Mutating a minibinder against an SCP-2 sterol transfer family protein

The target is an SCP-2 sterol transfer family protein from a Hyphomicrobiaceae bacterium, possibly one domain of the whole. Every structure here, and every gain, loss or lack of change, is a computed estimate rather than a measurement.

Target sequence: MVVDLFSKEWMVRFQNEWNNEPELARDLAHIKFNSNIAYGFKGEPDPRGIIQVVKGKVTSAVDYDAELCDWEINWDLRAEPEDWQSWFKNPPGMIAVGMAYTSGKLVFKQGDYAAMIKDPRIAGPFVKSFSVMARVWM

Starting binder sequence: SDERARDERSLRRAEEFLRELIEHREEARDEYERTRSEESRETFEFHKQLVKEFREAKDEFRREIERKARQ

Computed backbone of the complex, before any changes:
Amino acid sequence: MVVDLFSKEWMVRFQNEWNNEPELARDLAHIKFNSNIAYGFKGEPDPRGIIQVVKGKVTSAVDYDAELCDWEINWDLRAEPEDWQSWFKNPPGMIAVGMAYTSGKLVFKQGDYAAMIKDPRIAGPFVKSFSVMARVWM
Amino acid sequence: SDERARDERSLRRAEEFLRELIEHREEARDEYERTRSEESRETFEFHKQLVKEFREAKDEFRREIERKARQ
Repeated sequence: MVVDLFSKEWMVRFQNEWNNEPELARDLAHIKFNSNIAYGFKGEPDPRGIIQVVKGKVTSAVDYDAELCDWEINWDLRAEPEDWQSWFKNPPGMIAVGMAYTSGKLVFKQGDYAAMIKDPRIAGPFVKSFSVMARVWM
Repeated sequence: SDERARDERSLRRAEEFLRELIEHREEARDEYERTRSEESRETFEFHKQLVKEFREAKDEFRREIERKARQ
């Protein structure tokens, strides 16, 4: 059964893949990483989905609804649907993510990418999350 | 053209980002020189490699823009 990108079911599957990936959940737990991360498409006012990460694990994963969600969004990542799908077919490495950022293919509507990559313990898992998203059925 | 303008903005942003990466490398160098720990050494090595590889990718992008401008 096809699952729409960033739908509630997609986000729950992403939560499961994240929590079972040591290079995300375990590594981020070591640094007690907490963040609310939203995902969506360029040109839309709201993101499509959001996860809540507590001490490296995703504890909540939902489709986003601005009237129901009062969470602070710490990161809000946007790209064209075609760019998301391209990255799922061929997950980007660290340099490719940086080039996507500077070219505007990957937009940080919230969050400062340059500040985030100062810490390799965060930068590595961030890049790994693209591979994990690729494992989610769409 | 709109494409050339977008490419030039992208290149400027890549140059700005490279400057930030270089600042991160220098901060990591200073921390390593102060502490000499394995963690600070690994962080410094990470930033050295990142600067090197991103500069190479940016330079390749610049050459691509220049080739398109000659067509």

The 71-residue binder lays two helices across a mostly helical face of the target. On the first, Ser10, Arg13, Ala14 and Phe17 gather around target Tyr101 to Ser103, while Leu21, His24 and Glu27 meet target Ala114, Ile117 and Lys118. The second runs from Glu39, beside target Arg121, past target Pro120, Met94 and Ile95, to Phe61 on target Met99. Each variant mutates the template, meaning the best design so far, and is compared with it.

1. What does E16Q/L50F do, given that Glu16 has no steady target contact and Leu50 only grazes target Met94, Ile95 and Ile117? Result: The pair is predicted to be harmful, so the starting design remains the template. Phe50 settles against those same hydrophobic residues, and Gln16 stays clear of the target. The fuller packing does not explain the loss, and neither mutation can be singled out.

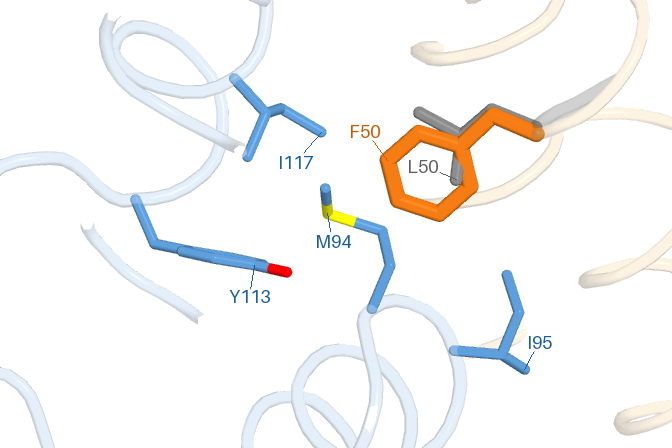
L50F beside target Met94, Ile95, Tyr113 and Ile117, with the old side chain gray, the new one orange and target residues blue, as in all close-ups. Throughout, dashed lines are the polar contacts of just the one model drawn; only those that persist from model to model count as bonds in the text.

2. Phe54 lies on target Ile95, Gly98 and Met99, and Phe61 also rests on that methionine. How does F54S/F61Y fare? Result: There is a large predicted loss, and the binder can no longer be placed reliably. Target Gly98 has no side chain, leaving room for a flat ring, and small, polar serine probably leaves that space unfilled. Tyr61 may contribute too.

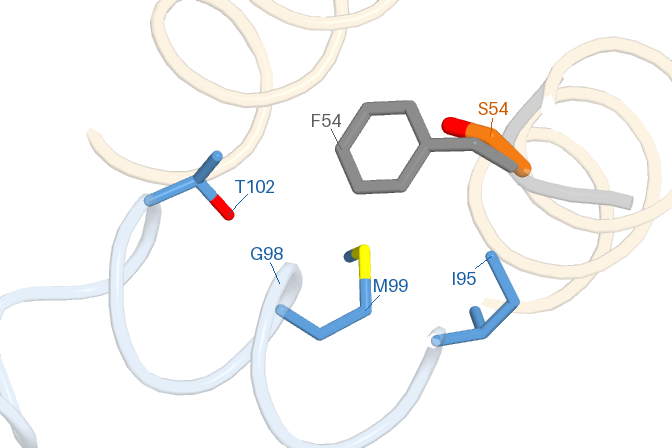
F54S with target Ile95, Gly98, Met99 and Thr102.

3. What follows from L21Y/F54V, which changes the leucine touching target Ile117 and the ring over target Ile95, Gly98 and Met99? Result: The variant is predicted to be very harmful, with no dependable binding position. Valine is hydrophobic but may be too short to stand in for the ring, while tyrosine may crowd position 21.

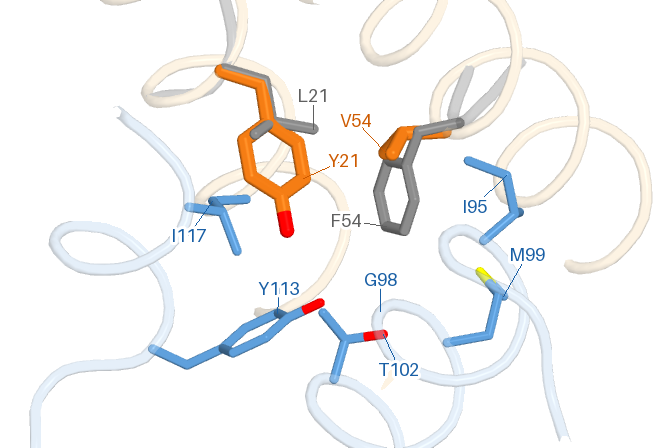
F54V and L21Y laid onto the template's pose, near target Ile95, Gly98, Met99 and Ile117.

4. His24 hydrogen-bonds to the backbone of target Ala114 and leans on target Lys118, which forms a salt bridge with Glu27. What is the effect of H24E/E27N? Result: A large predicted loss follows, and the arrangement of the complex becomes uncertain. Asparagine lacks the charge for a salt bridge, and glutamate cannot donate a hydrogen bond to a backbone carbonyl as histidine can. Moving the negative charge to position 24 apparently does not compensate.

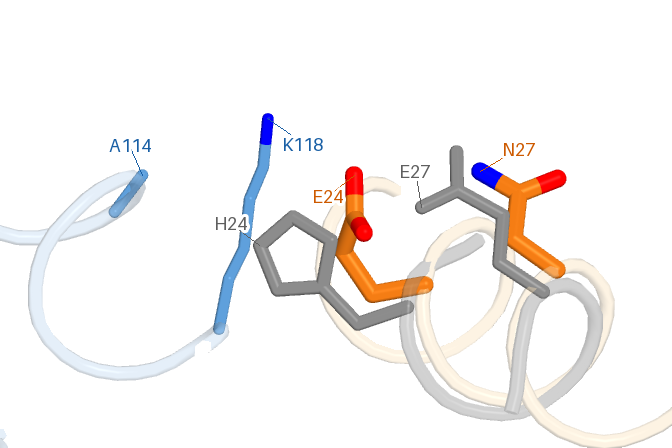
H24E and E27N beside target Ala114 and Lys118.

5. How does the second helix respond to F46H/E53P, where Phe46 covers target Met94 and Pro120 and Glu53 touches target Ile95? Result: These mutations are predicted to be very harmful, and no trustworthy pose emerges. Proline lacks the backbone NH a helix needs and may kink this one. Histidine is also a more polar partner than phenylalanine for a hydrophobic patch.

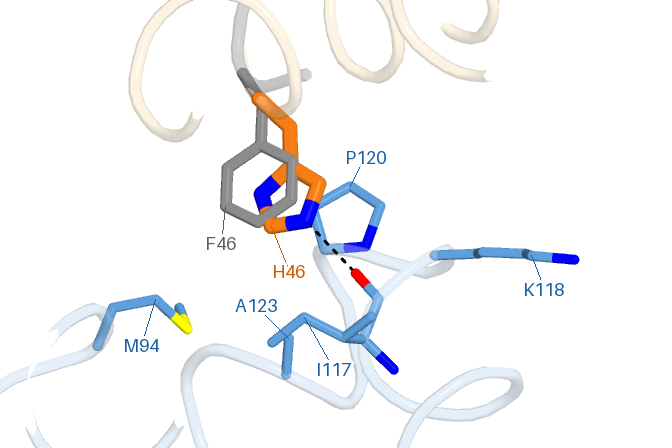
F46H among target Met94, Ile117, Pro120 and Ala123.

6. What about H24F/E27R, replacing the histidine bonded to target Ala114 and the glutamate paired with target Lys118? Result: The predicted loss is large, with the binder's placement left in doubt. Phenylalanine keeps a ring but cannot make the hydrogen bond, and arginine brings a positive charge near the lysine. Either could undermine this polar part of the interface.

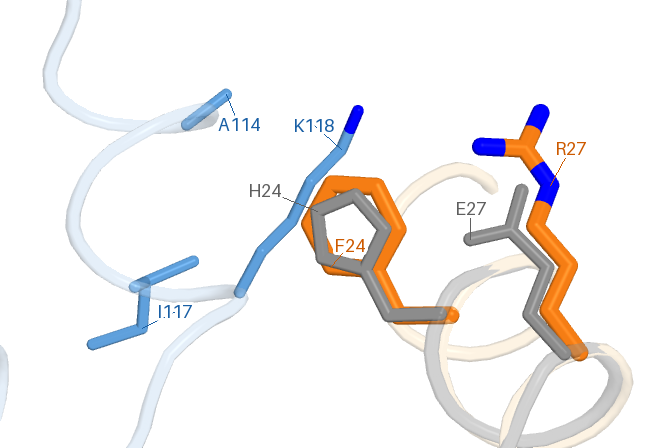
H24F and E27R next to target Ala114, Ile117 and Lys118.

7. Phe17 nestles among target Tyr101, Thr102, Tyr113, Ala114 and Ile117, whereas Lys58 merely brushes target Met99. What comes of F17W/K58R? Result: The combination is predicted to be very harmful and yields no reliable complex. K58R keeps the charge at a peripheral position, so the likelier cause is tryptophan outgrowing an enclosed site, though the two are not tested apart.

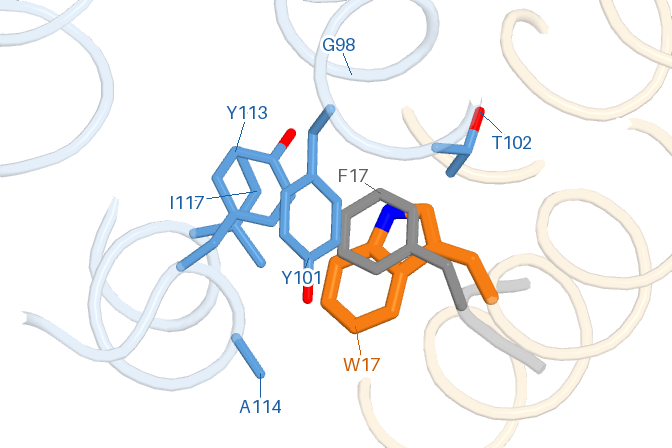
F17W surrounded by target Tyr101, Thr102, Tyr113, Ala114 and Ile117.

8. What happens with F54Y/A57I, when Phe54 spans target Ile95, Gly98 and Met99 and Ala57 sits against the same methionine? Result: This is a large predicted loss, without a well-defined pose. Tyrosine adds a hydroxyl that may find no partner, and branched isoleucine may hold the helix away from a surface that alanine approaches closely.

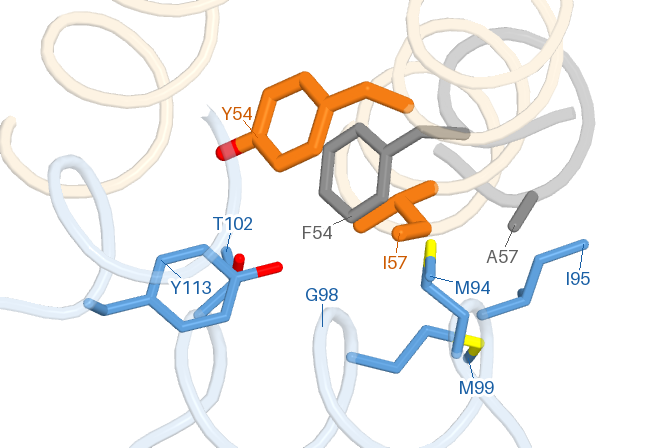
F54Y and A57I facing target Ile95, Gly98, Met99 and Thr102.

9. Arg13 hydrogen-bonds to the backbone of target Tyr101 and Thr102 and lies along the threonine, while Ala57 contacts target Met99. How does R13W/A57G compare? Result: It is predicted to be very harmful, and where the binder sits becomes unclear. Tryptophan is unlikely to reproduce arginine's hydrogen bonds. Glycine removes a methyl group and tends to loosen helices, so position 57 may need a side chain that is small but present.

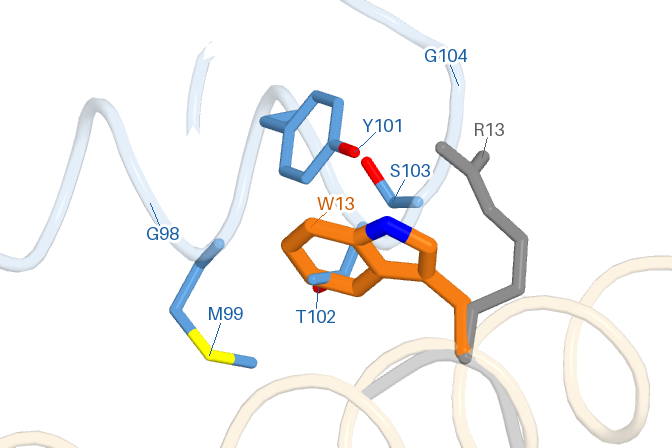
R13W laid onto the template's pose, by target Tyr101, Thr102, Ser103 and Gly104.

10. What does F46M/E53T bring, in place of the ring on target Met94 and Pro120 and the glutamate on target Ile95? Result: It brings a large predicted loss, and the docking is unresolved. Flexible methionine, like histidine earlier, may be a poor substitute for a broad nonpolar ring against proline. Threonine removes a negative charge and suits helices less well, which could also matter.

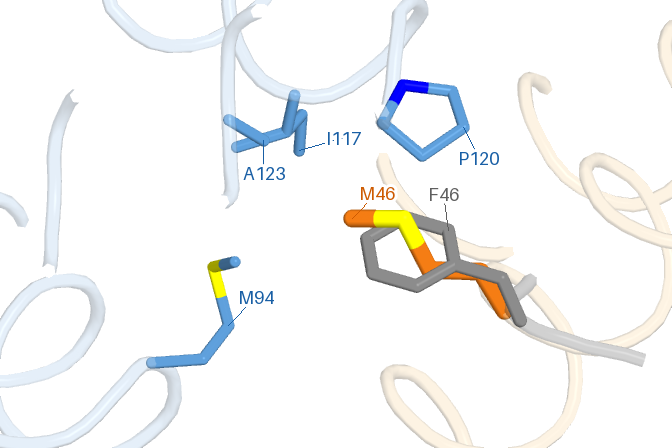
F46M near target Met94, Ile117, Pro120 and Ala123.

11. Leu21 meets target Ile117, and Phe54 covers target Ile95, Gly98 and Met99. Where does L21W/F54Y lead? Result: The pair is predicted to be very harmful, leaving no credible pose. Both variants with a bulky aromatic at position 21 lose heavily, but both also alter Phe54, so crowding at 21 remains only a possibility.

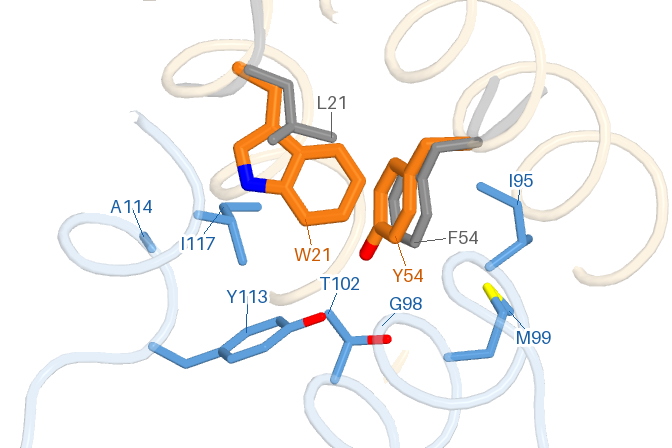
F54Y and L21W laid onto the template's pose, near target Ile95, Gly98, Met99 and Ile117.

12. How does E27M/F54W affect a design in which Glu27 pairs with target Lys118 and Phe54 rests on target Ile95, Gly98 and Met99? Result: The outcome is a large predicted loss, with no settled position for the binder. Methionine cannot form the salt bridge, and tryptophan may be too wide. Smaller, larger and more polar replacements for Phe54 have all accompanied losses, suggesting a close fit, although each comes with another mutation.

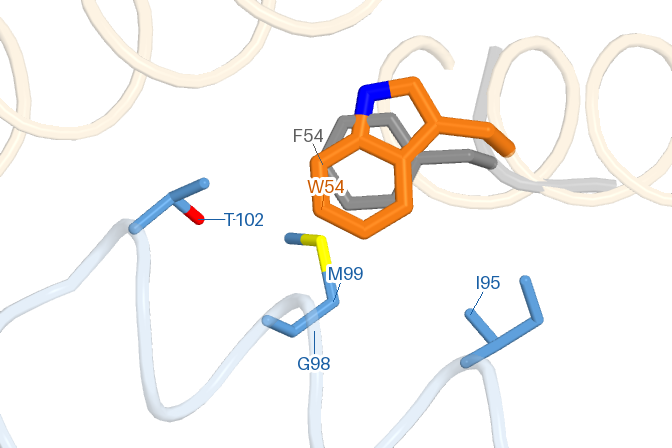
F54W against target Ile95, Gly98, Met99 and Thr102.

13. His47 touches target Lys118 and hydrogen-bonds to its backbone, and Glu53 lies against target Ile95. What does H47N/E53D do? Result: It is predicted to be helpful and becomes the template. Asn47 keeps both interactions with the lysine, and Asp53 still touches the isoleucine. Elsewhere, Phe46 reaches target Ala123, and Leu50 now packs on target Ile117 while Leu21 loses that contact. The smaller side chains may let the second helix settle closer while preserving their chemistry, but the credit cannot be divided.

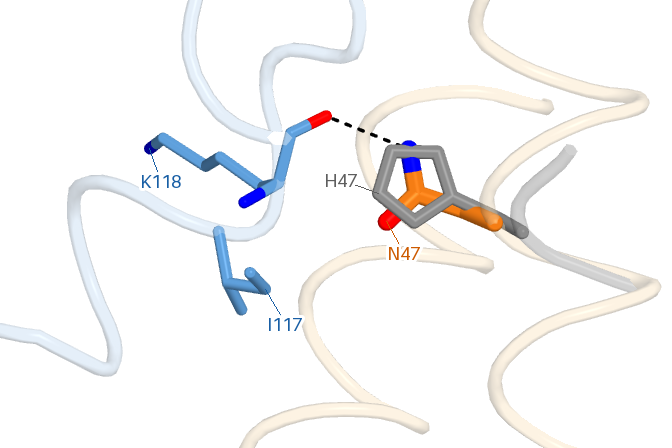
H47N beside target Ile117 and Lys118.

14. In this template, Glu39 forms a salt bridge with target Arg121 and Leu50 rests on target Ile117. What is the effect of E39L/L50F? Result: There is a predicted gain, and this variant is carried forward as the template. Leu39 trades the salt bridge for packing on the arginine, probably along its nonpolar stem. Phe50 spans target Met94, Ile95 and Ile117, plausibly filling the space better. L50F is also part of the loss in variant 1, so its value may depend on the template or the accompanying mutation.

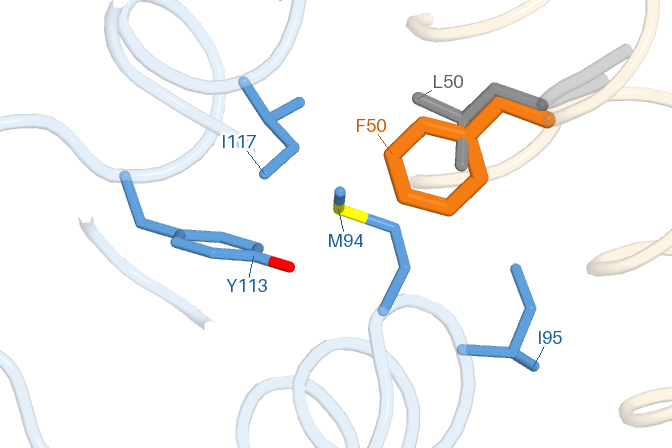
L50F among target Met94, Ile95, Tyr113 and Ile117.

15. What comes of the charge reversals E27R/K58E, with Glu27 bridging to target Lys118 and Lys58 just skimming target Met99? Result: They are predicted to be very harmful, and the model loses any clear binding position. As in variant 6, Arg27 probably turns attraction to the lysine into repulsion. A contribution from Glu58 cannot be excluded.

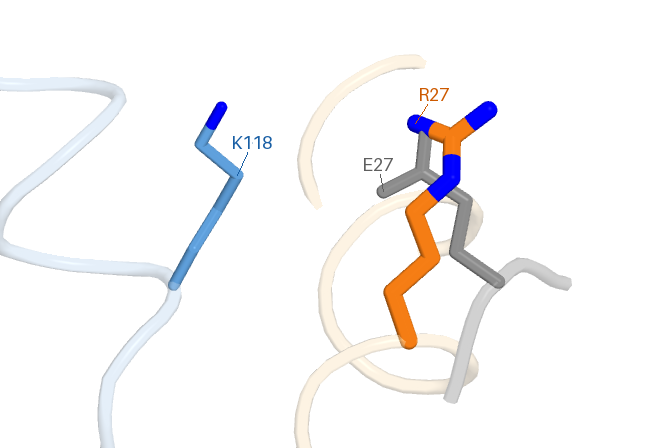
E27R beside target Lys118.

16. Glu27 pairs with the charge of target Lys118, while Asn47 touches that residue and bonds to its backbone. How does E27Y/N47W fare? Result: A large predicted loss results, with no convincing pose. Tyrosine gives up the charge pairing, and tryptophan is probably too bulky for a spot that accommodates histidine or asparagine.

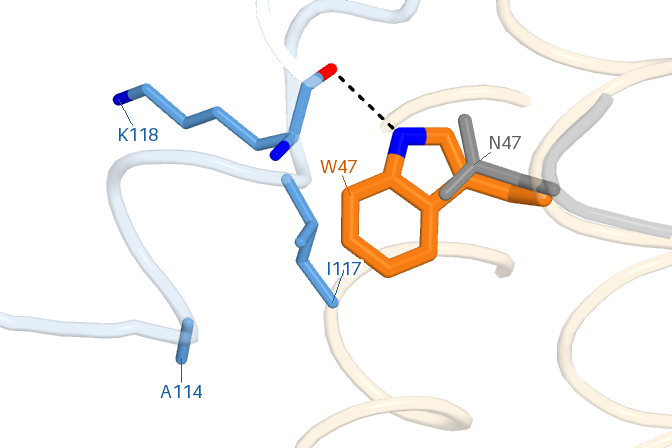
N47W near target Ala114, Ile117 and Lys118.

17. Neither Phe44 nor Arg62, both on the second helix, has a steady target contact. What does F44Y/R62K do? Result: It is predicted to be very harmful, so the template stands. Tyr44 and Lys62 also stay off the target, yet the salt bridge from Glu27 to target Lys118 disappears. A shift in how the binder's helices pack together is possible, but the contacts do not show why such mild substitutions have this effect.

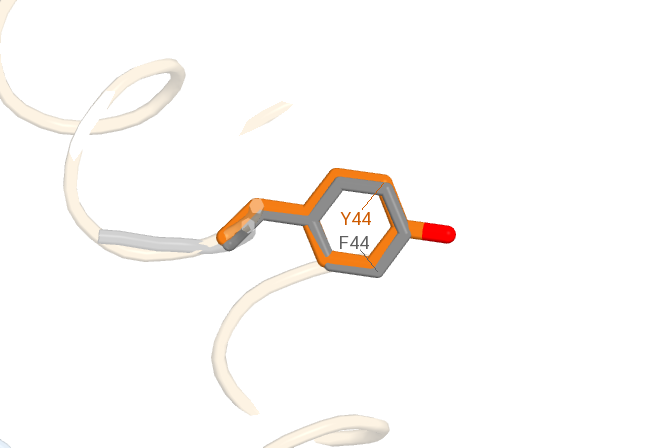
F44Y, with no target residue close enough to be drawn.

The best design overall is variant 14, which carries E39L/H47N/L50F/E53D. It shows a large predicted gain over the start, and its interface is modelled with confidence.

Final binder sequence: SDERARDERSLRRAEEFLRELIEHREEARDEYERTRSELSRETFEFNKQFVKDFREAKDEFRREIERKARQ

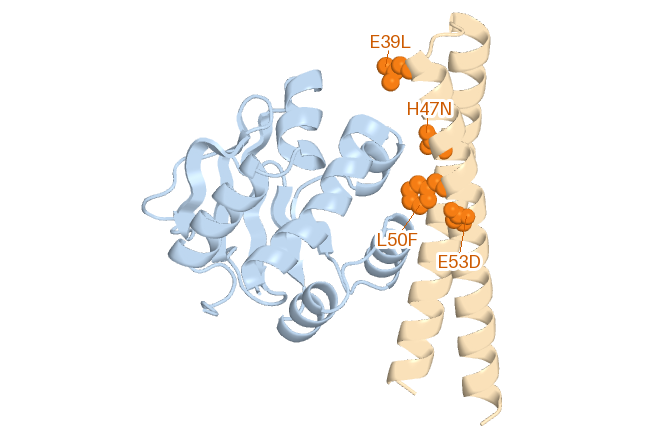
The whole final complex, with the target pale blue, the binder pale orange and the side chains that differ from the start as orange spheres.

What does this target want from a binder? The predictions favor phenylalanines on its hydrophobic face: Phe17 between target Tyr101 and Ile117, Phe46 on target Met94, Pro120 and Ala123, and Phe54 over target Ile95, Gly98 and Met99. Small Ala57 and aromatic Phe61 complete the cover of target Met99. Phe50 is favored in company with Leu39, which lies on target Arg121, in a design that already has Asn47 and Asp53.

Around this core, the predictions favor hydrogen bonds to the target's backbone from Arg13, His24 and a compact side chain such as Asn47, along with a negative charge at position 27 facing target Lys118. The salt bridge to target Arg121 appears dispensable.

They argue against replacing Phe17, Phe46 or Phe54, neutralizing or reversing Glu27, adding bulk at 21, 47 or 57, and putting proline or glycine into the second helix. Even mild mutations away from the interface can bring a predicted loss. Because every variant changes two residues, these preferences are inferences, best supported at positions 27 and 54, where several different replacements point the same way.